Designing a nanobody against the acetyltransferase MshD

The target is the acetyltransferase MshD, possibly just one domain of it. The site spans two helices and the loop between them, with a strand from near the start of the chain alongside.

Target sequence: MEQLVMRWTNDGSPAVMPQVPEGLGLTALPEMKDGVEQWLDVVQYGLSEGRQGREYYDTVMVGRENYDAQYCYLITDGDRAAATVTVIFDNAKADGYIHMVACREEYRGRGIGTYMNALSVWLLKTHGMKTAYLTTDDWRIPAIKSYLRAGFTPDLSTDDFRARWEKILSGIGKR

Starting nanobody: DVQLVESGGGLVQPGGSLRLSCAASESISGAGYMAWYRQGPGEQRELVAVIVSTGNTNYADSVKGRFTISRDNAKNMVYLLMSNLRPEDTAVYYCNRGGIDPWGQGTQVTVSS

Predicted complex (target, then binder):
């Protein structure tokens, strides 16, 4: 089943640099000691099927068009990566893509997801993106709620997407 | 309970314009999104427009470029400005933010050729 798409449009408002959550840090992958290994540890939480080897990183990150490791971020607790988010810039189209968002289970509920979304929007704006998108799955309700709050909207371009989004949006308010 | 009351529908000629309103009984400033839906004769209710708390919007392809959703948090209002209306836009229009049950009565829009 095709993944759902959410879209973001730059409204021209000033970029707001978010503050990293208290007690945590922000490091770009190339500046992180054992960065790829730490990234592999984190993405197994909701993205990869178990702990993968380095070939996984090479395939899903390095092999992706316009990937630049400087924009693969790790949210850190001391020397340990707690979460990750990557922003990919298509400068020819002024279009961004939010890629591979993950957070270790023990770090959830601490505002990290909200921070990563705000960081992503700040990066999109400061790099001159006019639009951006991400893909997600129907069952990822907490993530969808967080993306909505960050300004991402459901893509309603197909009847399939519209029907699936109607079910999701109807269910979100029931909690 | 939050109640949503739709208004502003009516009979309009093709190419005409209408502005629908959705009045909320409580503050909508904390809602993650607000949306407009429509249900044509014998059809299922379909999502046509969404606005999120930051003001970003998206639309079904059938209405993109013709409809504009907006919100006024101070007045607890959501609007749908419809222009260049077509007979296929004939439907009862509803607003919702999810989890509000029952839905409102809606407001009838009829575009007669």

Residues are numbered sequentially along each chain, without an antibody numbering scheme. All structures and binding effects here come from computer modelling, and none is measured.

At the start, binder CDR1 meets target L169, CDR2 lies along the target loop from G151, and CDR3 meets target S170. In the binder framework, E46 forms a salt bridge with target R162. Every round mutates the current lead, the best design so far.

1. Q: Give me a call on G98K: keep, cut, or indifferent?

A: Cut; predicted binding worsens sharply. Binder G98, in CDR3, only grazes target L169, S170 and G173. With lysine, the model finds no reliable pose. A long, charged side chain may not fit so close to the helix.

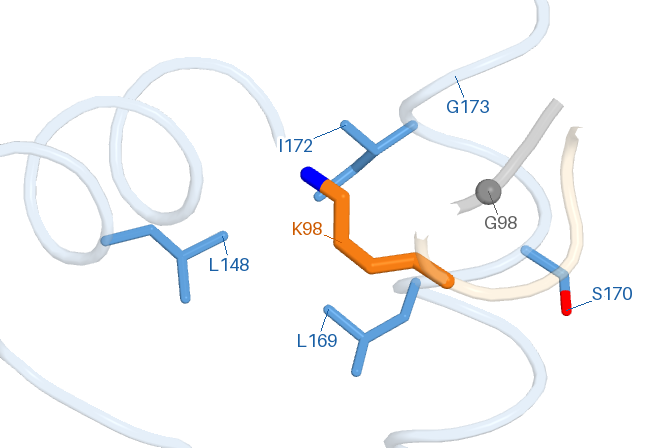
G98K overlaid on the lead's pose near target L169, S170 and G173, with the old side chain gray, the new one orange and target residues blue. Throughout, dashed lines are the polar contacts of just the one model drawn; the text follows the consensus of the predictions, so the two can differ.

2. Q: If you try G98S, what outcome for binding would you anticipate?

A: A steep predicted decline. Even little serine leaves the placement uncertain, where glycine skims target L169, S170 and G173. This suggests that the position needs glycine's lack of a side chain, or its backbone freedom.

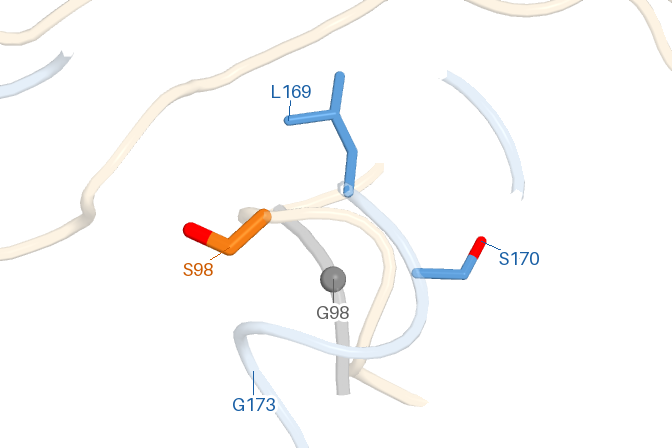
G98S overlaid on the lead's pose near target L169, S170 and G173.

3. Q: Does T54K/Y59H tend to improve or spoil binding?

A: It is predicted to spoil it badly. In binder CDR2, T54 rests on target G151 and Y59 brushes target L156. The variant has no dependable pose. Lysine might be repelled by nearby target R149, but the two mutations cannot be separated.

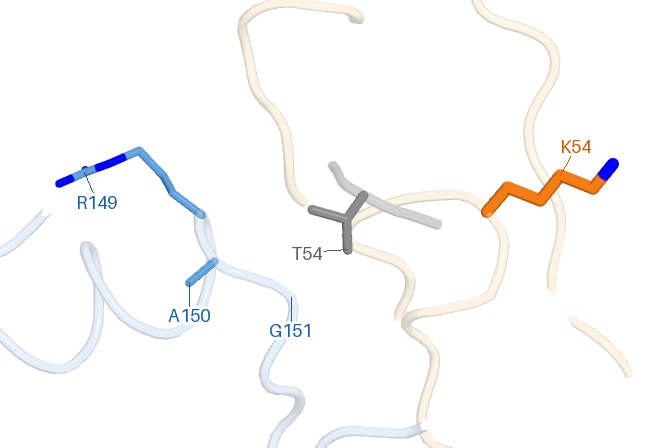
T54K overlaid on the lead's pose near target R149, A150 and G151.

4. Q: Keep, cut, or indifferent on G32D/Y33P?

A: Keep; predicted binding improves, and this becomes the current lead. In CDR1, binder G32 hardly reaches target L148, whereas D32 lies against L148 and R149, a plausible partner for an acid. P33 retains the contact with target L169 but loses tyrosine's hydrogen bond to its backbone. Elsewhere, binder V50 meets target L156, and the backbone of binder G98 and G99 gains hydrogen bonds to target S170. Neither mutation can take sole credit.

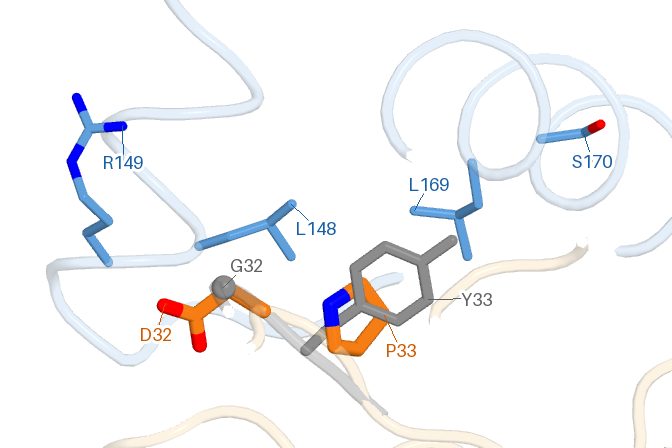
G32D and Y33P with target L148, R149, L169 and S170.

5. Q: What would you anticipate from T57L/Y59N/I100F?

A: A large predicted decline. Binder T57 and Y59 in CDR2 lightly touch target T153 and L156, respectively, while I100 in CDR3 sits on target G173 and K174. No convincing pose emerges. Added bulk at 57 or 100 could be responsible, but neither is tested alone.

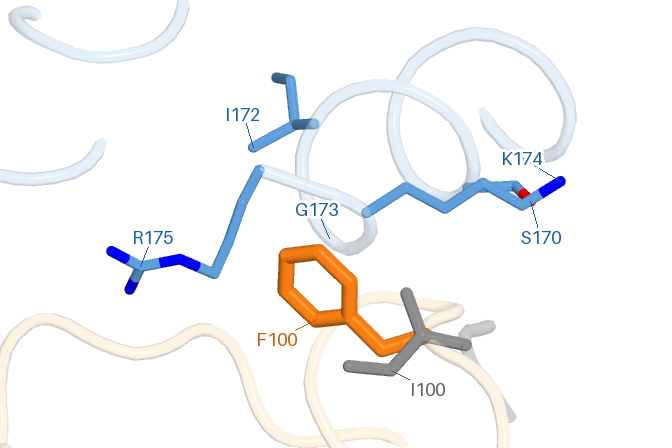
I100F overlaid on the lead's pose near target S170, G173 and K174.

6. Q: Could you tell me whether N56M tends to improve or spoil binding?

A: In the model it spoils it severely. Binder N56, in CDR2, touches target G151 and hydrogen-bonds to its backbone. Methionine keeps the touch and reaches target D11, while binder L47 gains contact with target R162, but the hydrogen bond is gone. The polar amide probably matters more than the extra packing.

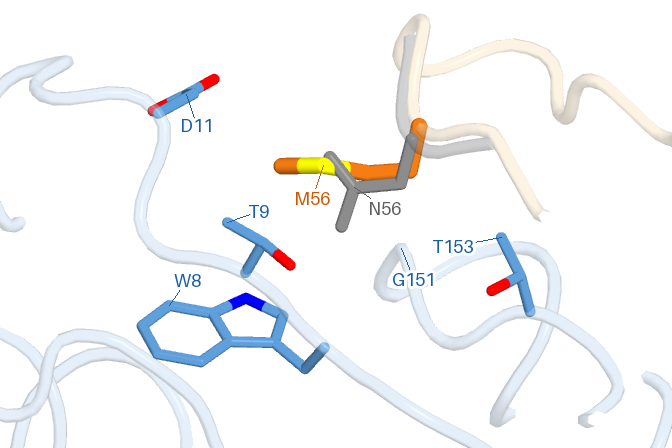
N56M with target T9, D11, G151 and T153.

7. Q: Your call on V50F/G98N: keep, cut, or indifferent?

A: Cut; predicted binding is much worse. In the current lead, binder V50 in CDR2 contacts target L156, and G98 bonds backbone to backbone with target S170. The variant cannot be placed with confidence. Losing G98 may be enough, given rounds 1 and 2, so the effect of F50 is unknown.

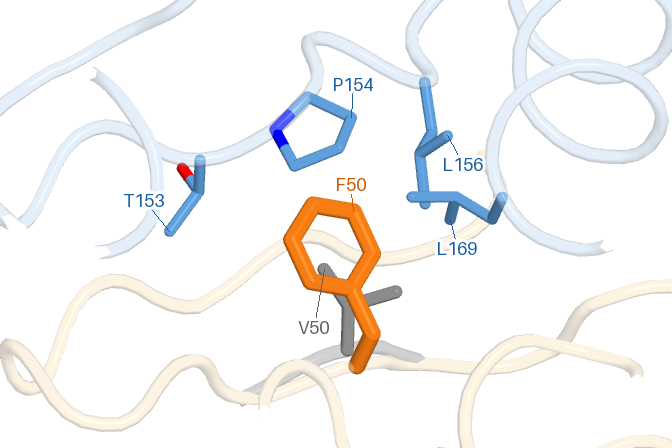
V50F overlaid on the lead's pose near target P154, L156 and L169.

8. Q: If you try V52I, what would you expect?

A: A sharp drop in predicted binding. Binder V52, in CDR2, nestles among target L148, G151 and T153. Isoleucine adds just one carbon, yet no reliable pose remains, which suggests a space that valine already fills.

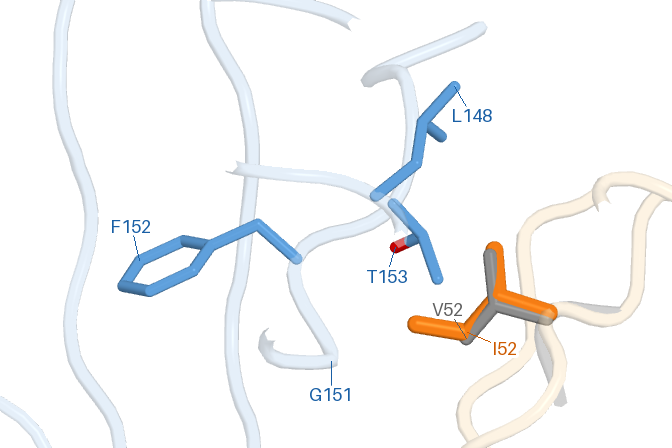
V52I overlaid on the lead's pose near target L148, G151 and T153.

9. Q: Does Y59N tend to improve or spoil binding?

A: The prediction is that it does neither, so the current lead stays. At binder position 59, tyrosine and asparagine both merely brush target L156. The ring seems dispensable, which points to T57L or I100F as the trouble in round 5.

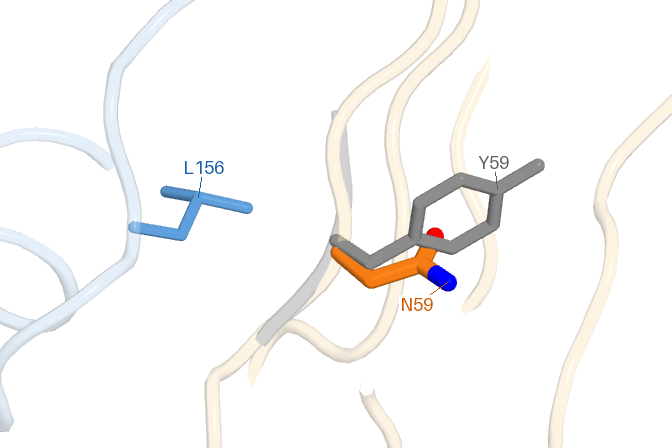
Y59N beside target L156.

10. Q: Is D32W/N56M/Y59W a keep, a cut, or indifferent?

A: Cut; predicted binding falls steeply. In the current lead, binder D32 contacts target L148 and R149, N56 bonds to target G151, and Y59 grazes target L156. The variant has no trustworthy pose. N56M is costly by itself, so the tryptophans cannot be judged.

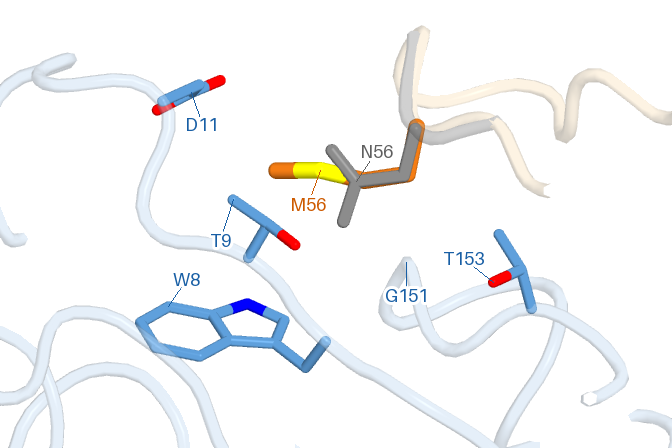
N56M with target W8, T9, D11, G151 and T153.

11. Q: What outcome would you anticipate for T57A?

A: A predicted improvement, making this the current lead. Binder position 57 only skims target T153, before and after. The gains lie elsewhere: binder N56 hydrogen-bonds to the backbone of target T9, V50 meets target P154, and L47 meets target R162. The smaller side chain may let CDR2 settle better.

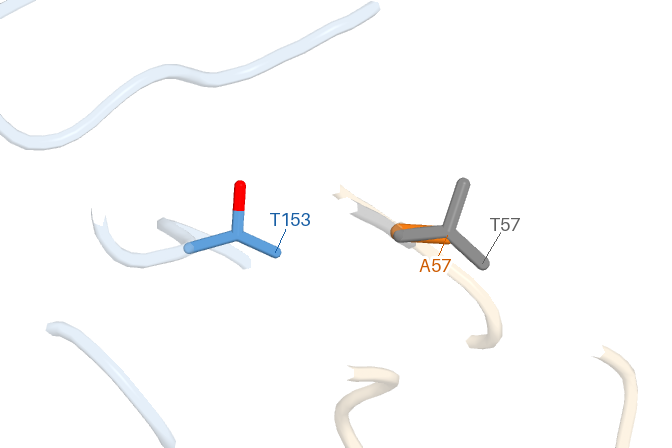
T57A beside target T153.

12. Q: Would P33F tend to improve or spoil binding?

A: It is predicted to improve it, and the mutation joins the current lead. Binder P33 rests on target L169, while F33 covers both L169 and I172, hydrophobic residues that should suit an aromatic ring. Binder D32 now forms a salt bridge with target R149, though it leaves L148. Binder V50 also loses target L156, and G99 loses a hydrogen bond to target S170.

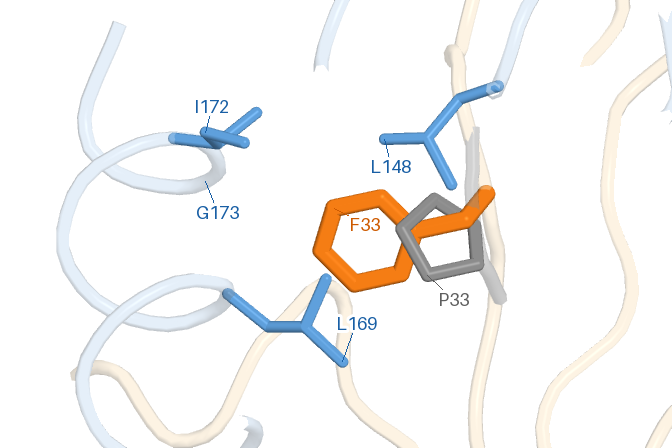
P33F with target L148, L169, I172 and G173.

13. Q: Give me a call on N58A: keep, cut, or indifferent?

A: Indifferent; predicted binding is flat, and the current lead stands. Binder N58, in CDR2, hydrogen-bonds to target T153 and the backbone of P154, and lies against P154. Alanine only grazes these and L156. Binder V50, D61 and I100 also lose contact with target P154, S157 and S170, respectively. The contacts do not explain why this costs so little.

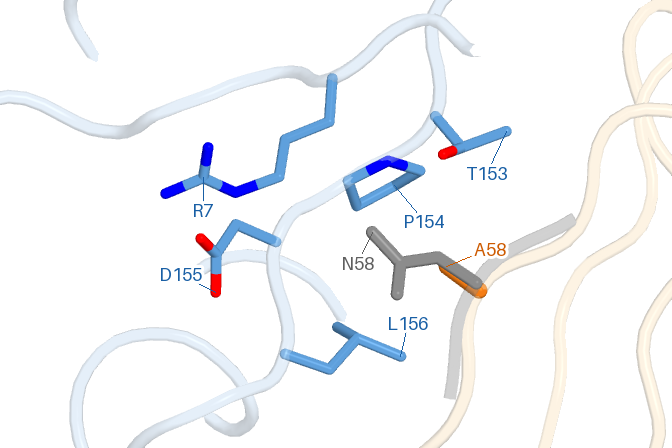
N58A with target T153, P154, D155 and L156.

14. Q: If you try A31I/N58A, what would you anticipate?

A: Essentially no predicted change, so neither mutation is carried forward. Binder position 31, in CDR1, has no lasting target contact with either side chain. A58 again gives up the hydrogen bonds, this time resting on target P154 and L156, while binder V50 leaves P154. Those bonds again look expendable.

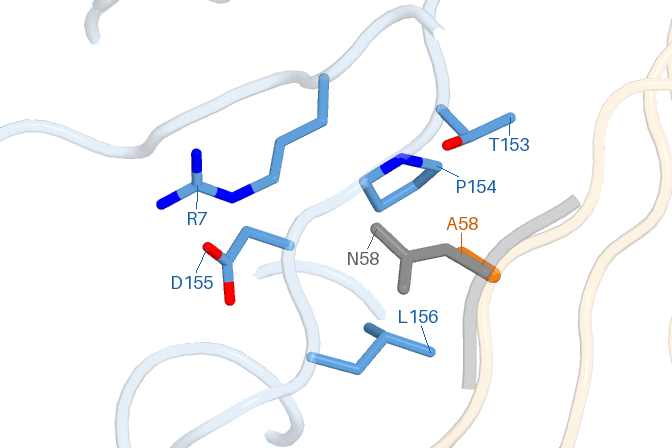
N58A with target R7, T153, P154 and L156.

15. Q: Does A31I/M34L/I100V tend to improve or spoil binding?

A: The model says it improves it, and all three enter the current lead. Binder positions 31 and 34 in CDR1 make no persistent target contact before or after, and V100 touches target S170, G173 and K174 just as isoleucine does. Binder F33 gains target L148, and G99 recovers its hydrogen bond to target S170. The loops may sit slightly differently, but no single mutation can be credited.

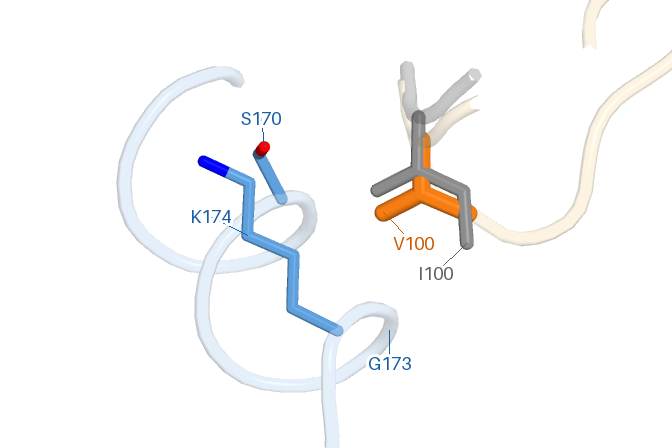
I100V with target S170, G173 and K174.

16. Q: Keep, cut, or indifferent on G98L?

A: Cut; predicted binding worsens greatly. Binder L98 keeps glycine's backbone bond to target S170 and adds contact with target L169, I172 and G173. However, binder F33 loses target I172 and gains P154, V50 loses P154, and G99 loses its bond to S170. Leucine appears to crowd its neighbours, consistent with this position having no room for a side chain.

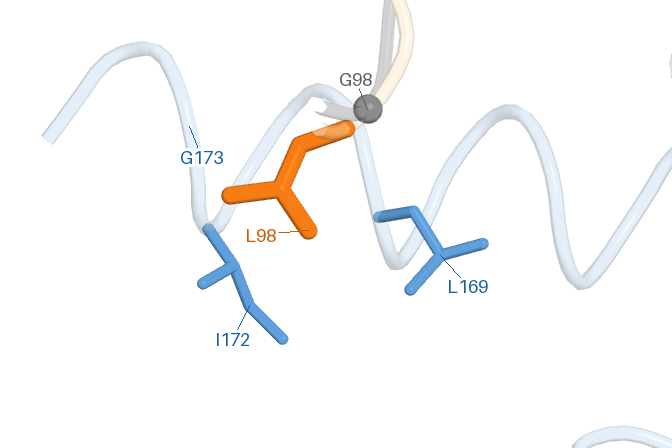
G98L with target L169, I172 and G173.

The best design comes from round 15 and carries A31I/G32D/Y33F/M34L/T57A/I100V relative to the start. Its predicted binding is far better than the starting nanobody's, and its interface is modelled with confidence.

Final sequence: DVQLVESGGGLVQPGGSLRLSCAASESISGIDFLAWYRQGPGEQRELVAVIVSTGNANYADSVKGRFTISRDNAKNMVYLLMSNLRPEDTAVYYCNRGGVDPWGQGTQVTVSS

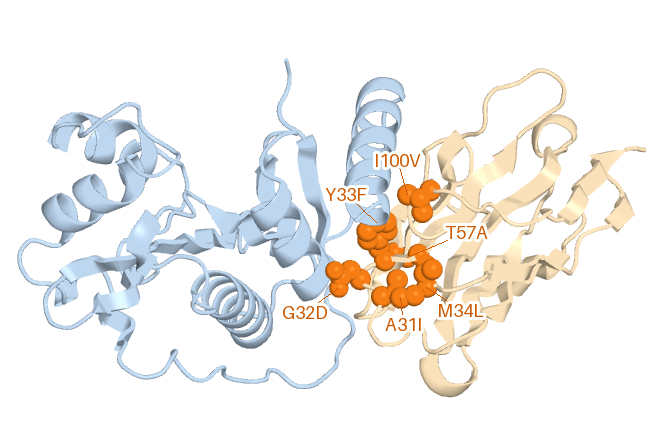
The final complex, with the target pale blue, the binder pale orange and side chains that differ from the start as orange spheres.

Against this target, the predictions favor a hydrophobic ring at binder position 33, covering target L148, L169 and I172, next to an acid at 32 that pairs with target R149. In CDR3 they favor glycine at 98, with the backbone of 98 and 99 bonding to target S170 and an aliphatic residue at 100 against target G173 and K174.

In CDR2 they favor valine at 52, alanine at 57, and asparagine at 56 to bond with the backbone of target T9 and G151. Binder framework residues E46, L47 and D61 contact target R162, L156 and S157, respectively, but their requirements are untested. Positions 58 and 59 tolerate alanine and asparagine, respectively. The predictions argue against any side chain at 98, extra bulk at 52, and trading the amide at 56 for a hydrophobic chain.